# Side-chain swaps in an antibody Fv against holo-ACP synthase

The target is holo-[acyl-carrier-protein] synthase from an unclassified gammaproteobacterium, and the binder is an antibody Fv. All structures and binding effects described here are computed, not measured.

Target sequence: MIYGVGTDICKLSRIESMKSLDAFAEKILSDNEKKIFSSKDETQKIKFLGLQFAAKEAFVKALGTGFKKPMMPNQISVLRNDEGKPIIEFDESIKSFINDLGIKSSHVSLSDDGGYAVAFVILEA

Starting design: VH: EVQLQQSGAELVRPGALVKLSCKASGFTNPIYLIHWVKQRPEQGLEWIGWILPVPGRTIYDPRFRGKASITADTSSNTAYLQLSSLTSEDAAVYYCATKLYFGKKLKDYWGQGTTLTVSA VL: DIQMTQSPSSLFASLGGKVTITCKASQDIDNKLAWFQHKPGKGPRLLIHYANKLLPGIPSRFSGSGSGRDYSFSISNLEPEDIATYYCLQSDGLRTFGGGTKLEIK

Structure prediction before any mutation:
Amino acid sequence: MIYGVGTDICKLSRIESMKSLDAFAEKILSDNEKKIFSSKDETQKIKFLGLQFAAKEAFVKALGTGFKKPMMPNQISVLRNDEGKPIIEFDESIKSFINDLGIKSSHVSLSDDGGYAVAFVILEA
Amino acid sequence: EVQLQQSGAELVRPGALVKLSCKASGFTNPIYLIHWVKQRPEQGLEWIGWILPVPGRTIYDPRFRGKASITADTSSNTAYLQLSSLTSEDAAVYYCATKLYFGKKLKDYWGQGTTLTVSA
Amino acid sequence: DIQMTQSPSSLFASLGGKVTITCKASQDIDNKLAWFQHKPGKGPRLLIHYANKLLPGIPSRFSGSGSGRDYSFSISNLEPEDIATYYCLQSDGLRTFGGGTKLEIK
């Protein structure tokens, strides 16, 4: 059964125009995502941030809660499995909350084109 | 400090409708589940359902669908349990409960319980 | 619907002794199992979550174990304040309490 769905579109020029990409990355990326981020060139960094931000926004839209303290974007990781497929991983407290909602699996799809990053999330109960 | 304050005891007639309340105080963030639990002395505890006040999502045990309706008012941090078509089987103590997920320690909180008496 | 079979329904035990209560789920619940203590006139109290994790402030003489469908809860070194009814609760999707175990101490 579908618990919720969410989508988000992020304009990459908005990310590019930020005063500090590193400050934004610190705010939204988990430690594992920061490792990936640090290995990228500037163009790749902007696209990565757009995709990760869109994914996290899509995730909380699927939940219906938004990111509010103490649940923050950097407690969620959008990573790739061994086959290169996007996956969502959680820190312990978020995983506990998700489990208590009855959500059994999460799915994420990412795309970028024409200066936009798009994410789509499905949560299954 | 987080507290759940429930409405007072109710005495109602069969066939009536009642609305019980559970006010959350001391919460510093809006993300929590409010559960409702029915307790009868010889039948033990029964989970009725929960509400996630934002966005107002509810889940019910199938045995309480059509009997129970859970709502919340986020402006007053109050959850409600409405019970309809009351019978003697509905006479019980009703608890609200929550669990805090975020922070250094997991902790549950329970209201004091509301006694519902159904009399002829 | 996930059904929970809790055994036994009642227990008599001696001070300082040990008791064990079991819960069996109708399907695998992936350790989404909690244990509650309920005393008359008070709300329930969560003791253990995720099968074997004690909440802060709960004495170590309480313990939980199990996986899949089969779960156990034990109290060692029984004390008078342990007189209560104990419930398991599965939380895989919906929630289902076990039937409860009334513990009395002779």
């Amino acid at each position: 059964m579908i618990y919720g769905v969410g989508t988000d579109i992020c304009k990459l020029s908005r990310i590019e125009s930020m005063k500090s990409l590193d400050a934004f990355a610190e705010k939204i990326l988990s430690d594992n995502e920061k490792k990936i981020f640090s290995s990228k060139d500037e163009t790749q960094k902007i696209k990565f941030l757009g995709l990760q931000f869109a994914a996290k926004e899509a995730f909380v839209k699927a939940l219906g809660t938004g990111f509010k303290k103490p649940m923050m974007p950097n407690q969620i990781s959008v990573l790739r499995n061994d086959e290169g497929k996007p996956i969502i991983e959680f820190d312990e407290s978020i995983k506990s909350f998700i489990n208590d909602l009855g959500i059994k699996s999460s799915h994420v799809s990412l795309s970028d084109d024409g200066g936009y990053a798009v994410a789509f999330v499905i949560l299954e109960a | 400090e987080v507290q759940l304050q429930q409405s007072g005891a109710e005495l109602v007639r069969p066939g009536a409708l009642v609305k019980l309340s559970c006010k959350a105080s001391g919460f510093t963030n809006p993300i929590y589940l409010i559960h409702w639990v029915k307790q009868r002395p010889e039948q033990g505890l029964e989970w009725i359902g929960w509400i996630l006040p934002v966005p107002g999502r509810t889940i019910y045990d199938p045995r309480f669908r059509g009997k129970a309706s859970i709502t919340a008012d986020t402006s007053s941090n109050t959850a409600y349990l409405q019970l309809s078509s009351l019978t003697s089987e509905d006479a019980a103590v009703y608890y609200c409960a929550t669990k805090l997920y975020f922070g250094k320690k997991l902790k549950d909180y329970w209201g004091q319980g509301t006694t519902l008496t159904v009399s002829a | 619907d996930i059904q929970m079979t809790q055994s036994p329904s009642s227990l008599f035990a001696s001070l300082g002794g040990k008791v064990t209560i079991t819960c069996k789920a109708s399907q695998d619940i992936d350790n989404k199992l909690a244990w509650f203590q309920h005393k008359p006139g008070k709300g329930p109290r969560l003791l253990i979550h995720y099968a074997n994790k004690l909440l802060p402030g709960i004495p170590s003489r309480f313990s939980g174990s199990g996986s899949g469908r089969d779960y156990s809860f034990s109290i060692s070194n029984l004390e008078p304040e342990d007189i209560a009814t104990y419930y398991c609760l599965q939380s895989d999707g919906l929630r289902t309490f076990g039937g409860g175990t009334k513990l009395e101490i002779k």

Numbering runs sequentially along each chain, without an antibody numbering scheme. Binder residues carry VH or VL, and unprefixed residues belong to the target.

The starting design lies across a target loop, a helical stretch and nearby strands. In CDR-H1, VH Asn29, VH Pro30 and VH Ile31 meet the loop running from Gly64 to Met71, with VH Ile31 also reaching Phe97. In CDR-H2, VH Leu52 and VH Pro55 touch Thr65 and Gly64, while VH Arg57 binds Tyr3.

On the helix, VH Leu33 and VH Trp50 cover Leu101. Asp100 forms salt bridges with VH Lys99 and VL Arg95 and a hydrogen bond with VH Tyr101. Just beyond, VL Asp92 pairs with Lys104.

Each variant is built on, and compared with, the best design so far, called the working design.

## 1. VH Arg57Leu

VH Arg57Leu is predicted to impair binding. The arginine, in CDR-H2, both rests against Tyr3 and hydrogen-bonds to its backbone. Leucine keeps the packing but has no side-chain donor, so the missing hydrogen bond is the likely cost. The starting design stays in place.

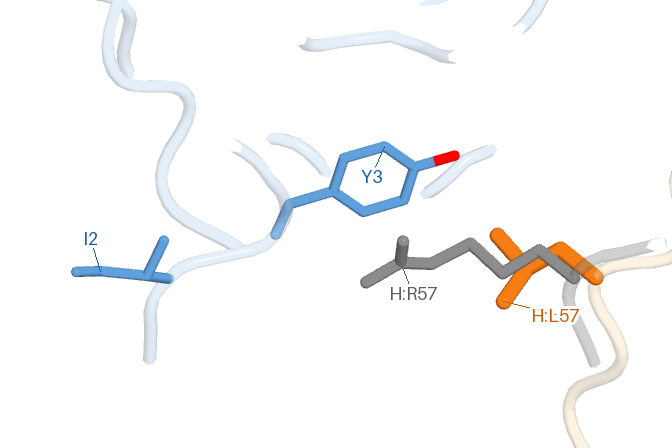
VH Arg57Leu beside Ile2 and Tyr3, with the old side chain in gray, the new one in orange and target residues in blue. Each close-up shows one of several predicted models, with close polar atoms joined by dashes; some don't hold up in repeat predictions, and the text doesn't count them.

## 2. VH Tyr101Leu

VH Tyr101Leu is computed to be strongly unfavorable. The CDR-H3 tyrosine lies against Ser96 and Phe97 and hydrogen-bonds to Asp100. The leucine variant cannot be placed reliably, so its contacts are unknown. Plausibly, a short branched side chain cannot replace a broad ring against this helix. Tyrosine stays.

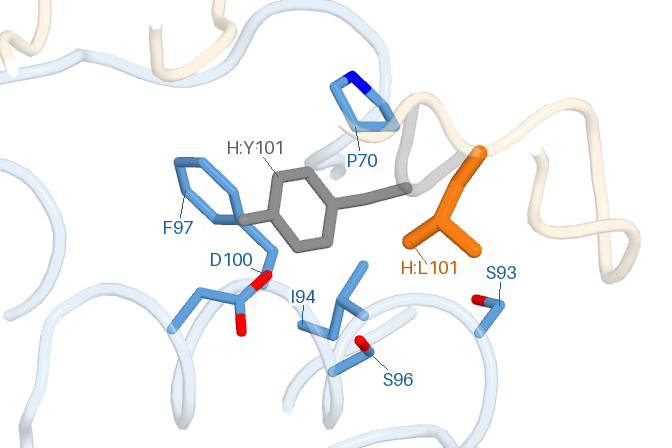
VH Tyr101Leu near Pro70, Ser96, Phe97 and Asp100.

## 3. VH Pro30Leu and VL Asp92Glu

Together, VH Pro30Leu and VL Asp92Glu are expected to enhance affinity. In CDR-H1, the proline's contact with Lys68 gives way to a leucine contact with Lys69. In CDR-L3, glutamate preserves the salt bridge to Lys104 and adds a backbone hydrogen bond with it. Elsewhere, VH Tyr101 reaches Pro70 as VH Asn29 leaves it, and VL Tyr50 hydrogen-bonds to Asn99.

Removing proline may free the loop, and the longer acid may meet Lys104 more comfortably, but the two effects cannot be separated. Both swaps enter the working design.

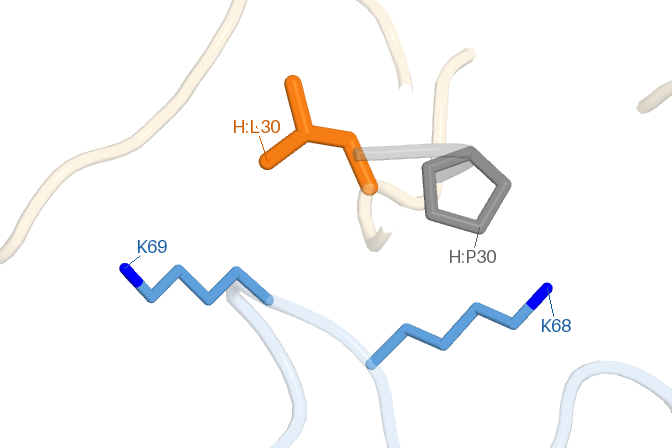
VH Pro30Leu beside Lys68 and Lys69.

## 4. VH Asn29Leu and VH Tyr101Phe

The pairing of VH Asn29Leu with VH Tyr101Phe underperforms in silico. VH Asn29 only grazes Lys68 and Lys69, and leucine finds no lasting contact. The phenylalanine keeps Pro70 and gains Ser93, but gives up Ser96, Phe97 and the hydrogen bond to Asp100.

CDR-H1 also rearranges. VH Leu30 moves from Lys69 to Lys68, and VH Ile31 and VH Tyr32 gain Pro70, while VH Ile31 loses Phe97 and a backbone hydrogen bond with Lys69. This variant cannot show which swap is responsible, and neither is kept.

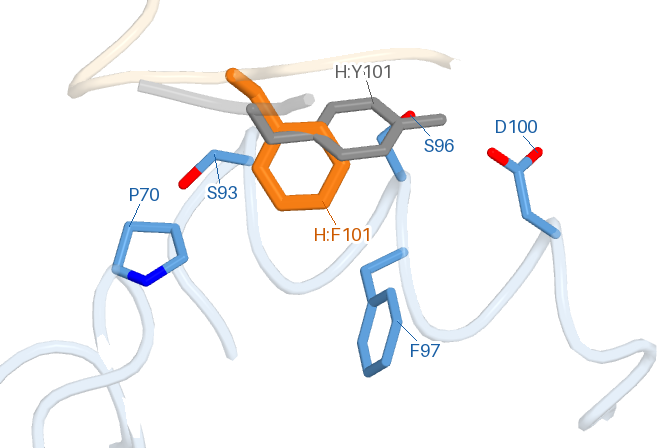
VH Tyr101Phe near Pro70, Ser93, Ser96, Phe97 and Asp100.

## 5. VH Leu33Met

VH Leu33Met leaves predicted binding essentially unchanged. Both side chains sit against Asp100 and Leu101. This CDR-H1 position seems to accept either medium-sized hydrophobic residue, with no evident benefit from methionine's flexibility. Leucine is retained.

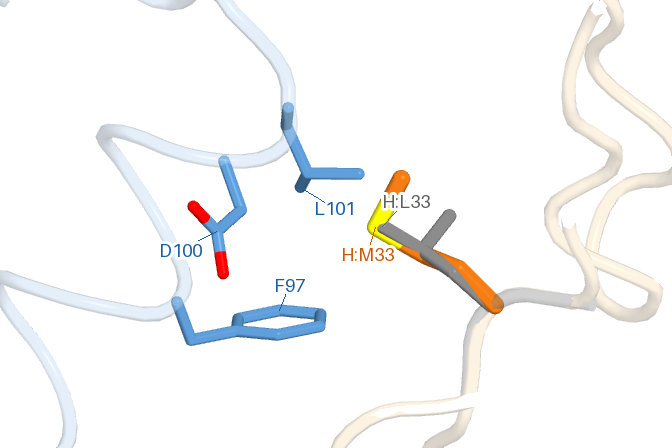
VH Leu33Met beside Phe97, Asp100 and Leu101.

## 6. VH Leu52Ile

VH Leu52Ile is expected to reduce affinity sharply. In CDR-H2, leucine touches Thr65, whereas isoleucine touches Leu101, and VL Lys32 picks up Asn99. Isoleucine branches closer to the backbone, which may fit poorly between the target's loop and helix, though these contacts hardly explain so large an effect. The swap is dropped.

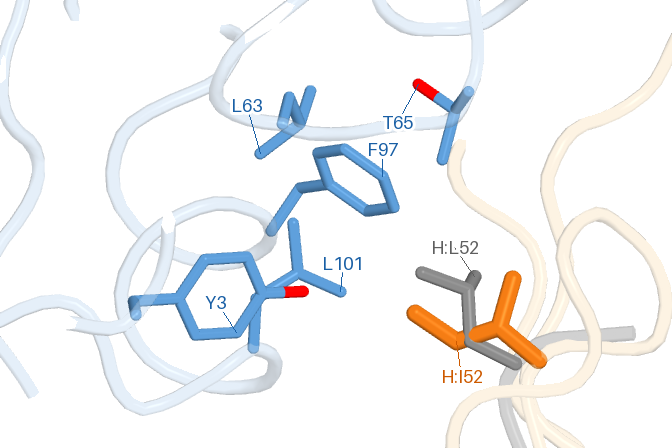
VH Leu52Ile among Tyr3, Leu63, Thr65, Phe97 and Leu101.

## 7. VH Pro55Asn

VH Pro55Asn is computed to be favorable. Proline merely rests against Gly64, while asparagine hydrogen-bonds to its backbone. Glycine leaves the main chain accessible, so a small polar partner probably suits this spot.

Around it, VH Val54 takes over the Thr65 contact from VH Leu52, VH Tyr101 trades Pro70 for Ser93, and VH Leu30 stops packing against Lys69. The asparagine is carried forward.

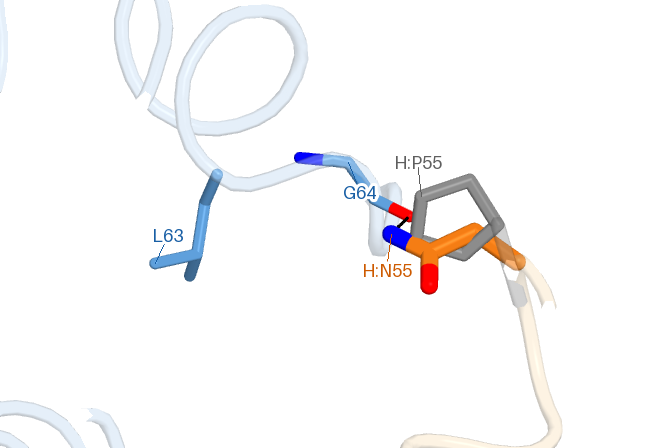
VH Pro55Asn beside Leu63 and Gly64.

## 8. VH Arg57Phe

VH Arg57Phe underperforms the working design in silico. Phenylalanine keeps contact with Tyr3, but the hydrogen bond to its backbone disappears. Offering an aromatic ring to an aromatic residue apparently does not repay that loss, so arginine remains.

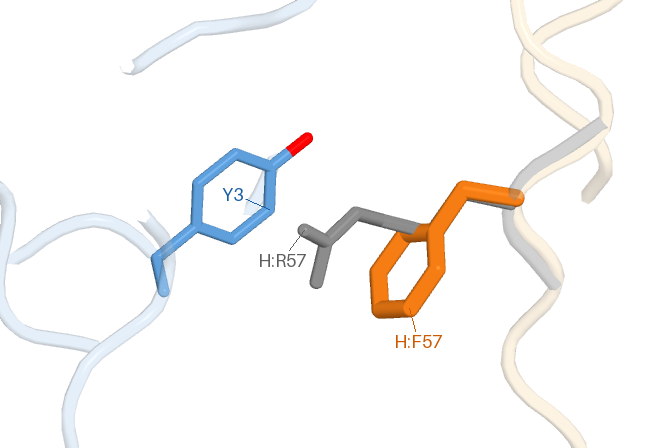
VH Arg57Phe beside Tyr3.

## 9. VH Arg57Leu

Repeated on the current working design, VH Arg57Leu is again predicted to impair binding. Leucine once more packs against Tyr3 without the hydrogen bond, and a new backbone bond between VH Asn29 and Lys69 does not compensate. The results at this position suggest that Tyr3 calls for a donor as well as packing. Arginine is kept.

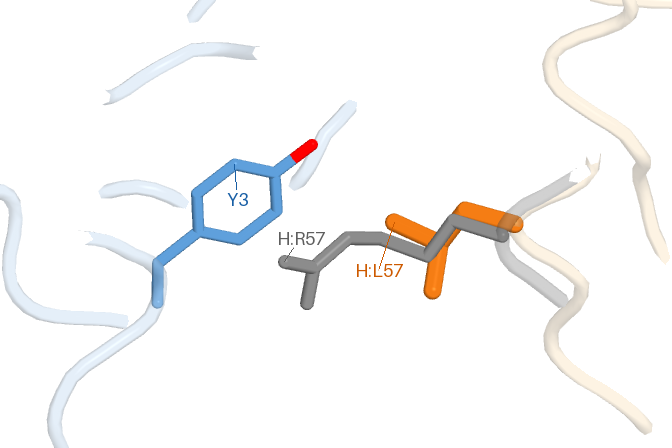
VH Arg57Leu next to Tyr3.

## 10. VH Tyr101Phe

On its own, VH Tyr101Phe is predicted to improve binding. By now the tyrosine lies against Ser93 and Ser96 with no hydrogen bond to Asp100. Phenylalanine keeps both contacts, and VH Leu33 and VH Leu52 each gain Phe97. Shedding an unused hydroxyl may let the hydrophobic surfaces settle together.

Variant 4 included this swap, but with VH Asn29Leu and before VH Pro55Asn, and either difference could explain the opposite outcome. Phenylalanine joins the working design.

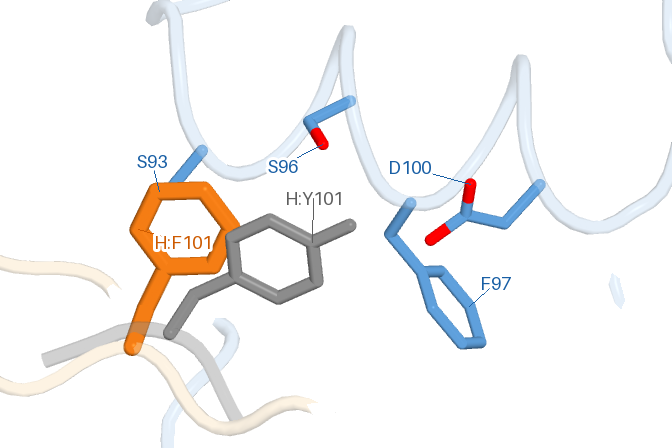
VH Tyr101Phe near Ser93, Ser96, Phe97 and Asp100.

## 11. VH Thr28Asp

VH Thr28Asp is computed to be unfavorable. The CDR-H1 threonine packs against Lys69 and hydrogen-bonds to it. Although its charge complements lysine, aspartate makes no stable contact. VH Asn29 also loses Pro70, and VH Leu30 loses Lys68 and its backbone bond with Lys69. Threonine, which seems to help seat the whole loop, stays.

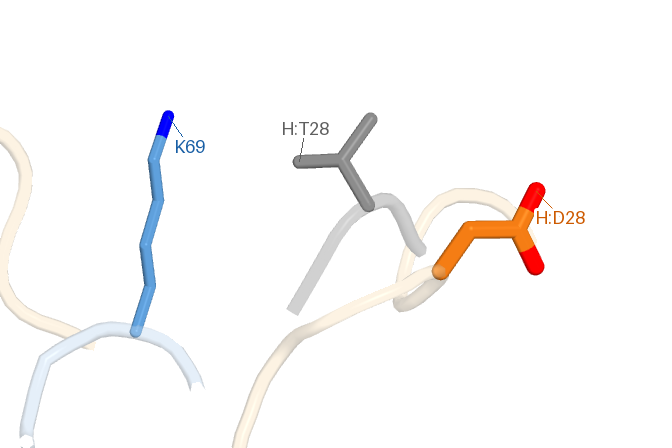
VH Thr28Asp beside Lys69.

## 12. VH Phe101Pro

A large drop in affinity is expected from VH Phe101Pro. Proline keeps Ser93 but exchanges Ser96 for Pro70. Hydrogen bonds vanish between VH Ile31 and Lys69, VH Asn55 and Gly64, and VH Arg57 and Tyr3.

New contacts link VH Tyr32 to Pro70, VH Lys99 to Ser96, and VH Lys104 to Asp31. Such widespread change suggests that losing the aromatic ring and constraining CDR-H3 shifts the whole Fv. The swap is discarded.

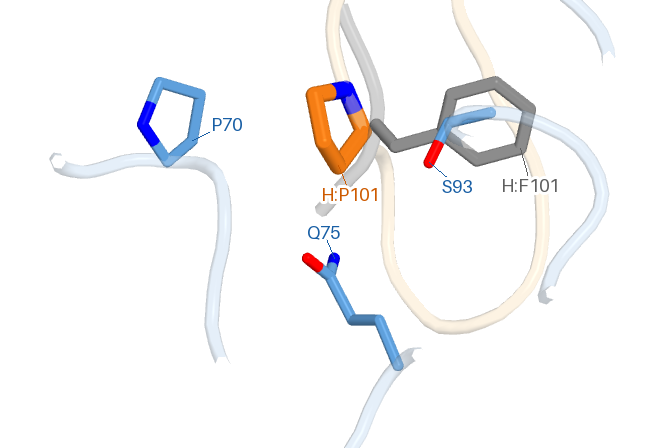
VH Phe101Pro near Pro70, Gln75 and Ser93, with the old binder overlaid on the new pose.

## 13. VH Asn29Tyr

VH Asn29Tyr is computed to be about neutral. Asparagine touches Pro70, and tyrosine extends that contact to Lys69. The extra packing brings no clear predicted gain, perhaps because a mobile lysine offers little firm surface. The working design keeps asparagine.

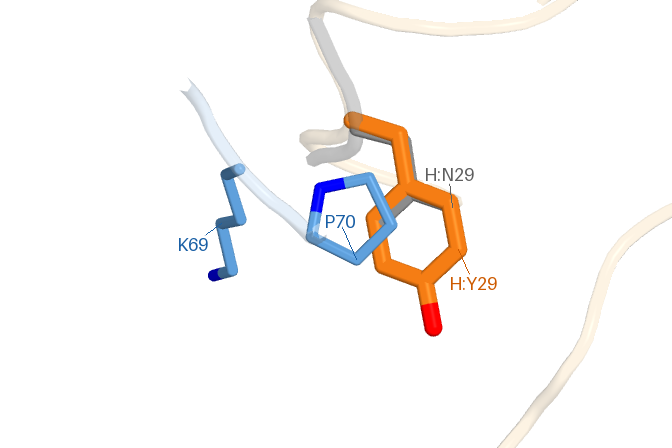
VH Asn29Tyr beside Lys69 and Pro70.

## 14. VH Phe101Glu

VH Phe101Glu is expected to reduce affinity. Glutamate holds Ser93 but loses Ser96. In CDR-H1, VH Thr28, VH Asn29 and VH Leu30 lose their packing against Lys69, Pro70 and Lys68, respectively. As with leucine and proline, the likely problem is the missing aromatic ring, perhaps compounded by placing an acid near an acidic helix. Phenylalanine is retained.

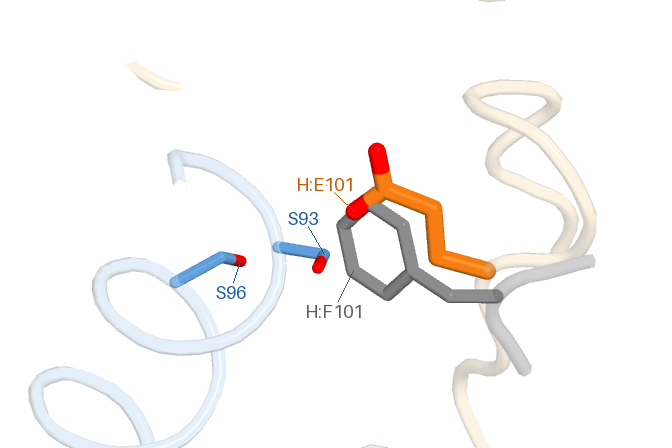
VH Phe101Glu beside Ser93 and Ser96.

## 15. VL Ser91Asp

VL Ser91Asp underperforms in silico. The CDR-L3 serine only brushes Asn99, whereas aspartate puts a negative charge close to Asp100, where repulsion is likely. VH Phe101 gains Glu92 and CDR-H1 forms other contacts with Lys69, but it loses the same packing as in variant 14. Serine stays.

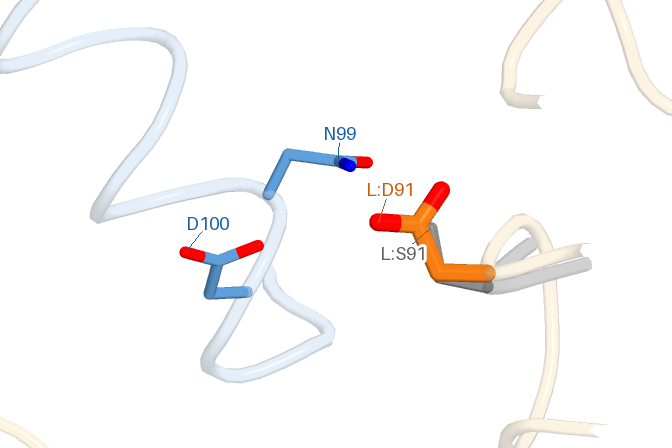
VL Ser91Asp beside Asn99 and Asp100.

## The resulting design

The best design overall is variant 10, which carries VH Pro30Leu, VH Pro55Asn, VH Tyr101Phe and VL Asp92Glu. It is predicted to bind far better than the starting design, and its interface is modelled with confidence.

Final design: VH: EVQLQQSGAELVRPGALVKLSCKASGFTNLIYLIHWVKQRPEQGLEWIGWILPVNGRTIYDPRFRGKASITADTSSNTAYLQLSSLTSEDAAVYYCATKLFFGKKLKDYWGQGTTLTVSA VL: DIQMTQSPSSLFASLGGKVTITCKASQDIDNKLAWFQHKPGKGPRLLIHYANKLLPGIPSRFSGSGSGRDYSFSISNLEPEDIATYYCLQSEGLRTFGGGTKLEIK

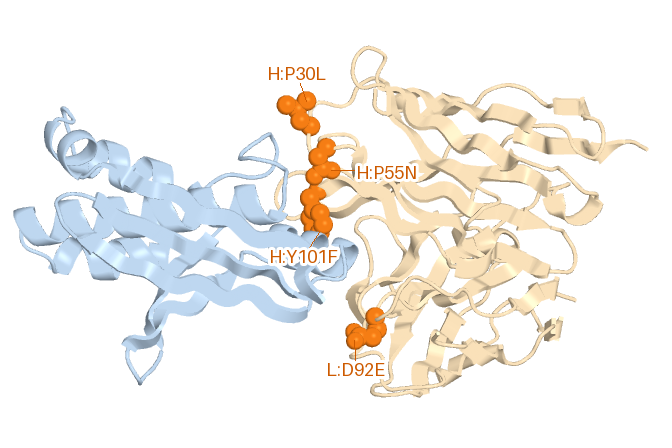
The final complex, with the target in pale blue, the binder in pale orange and side chains that differ from the start as orange spheres.

## What this target wants from a binder

Along the helix, the predictions favor an aromatic ring at VH 101 against Ser93 and Ser96, preferably phenylalanine in the final setting. Phe97 and Leu101 are covered by hydrophobic side chains: leucine or methionine at VH 33, leucine at VH 52, and the untested VH Ile31 and VH Trp50.

At exposed backbone, they favor hydrogen-bonding partners, with VH Asn55 for Gly64 and VH Arg57 for Tyr3. Lys69 is held by VH Thr28 and by the backbones of VH Leu30 and VH Ile31, while VH 29 accepts asparagine or tyrosine.

The favored design also matches charges. VH Lys99 and VL Arg95 meet Asp100, VL Lys53 meets the target's Glu92, and VL Glu92 meets Lys104, though none of these pairs is tested alone.

The predictions argue against leucine, proline or glutamate at VH 101, isoleucine at VH 52, and purely hydrophobic side chains at VH 57. They also disfavor aspartate at VL 91, beside Asp100, and at VH 28, even with a lysine nearby.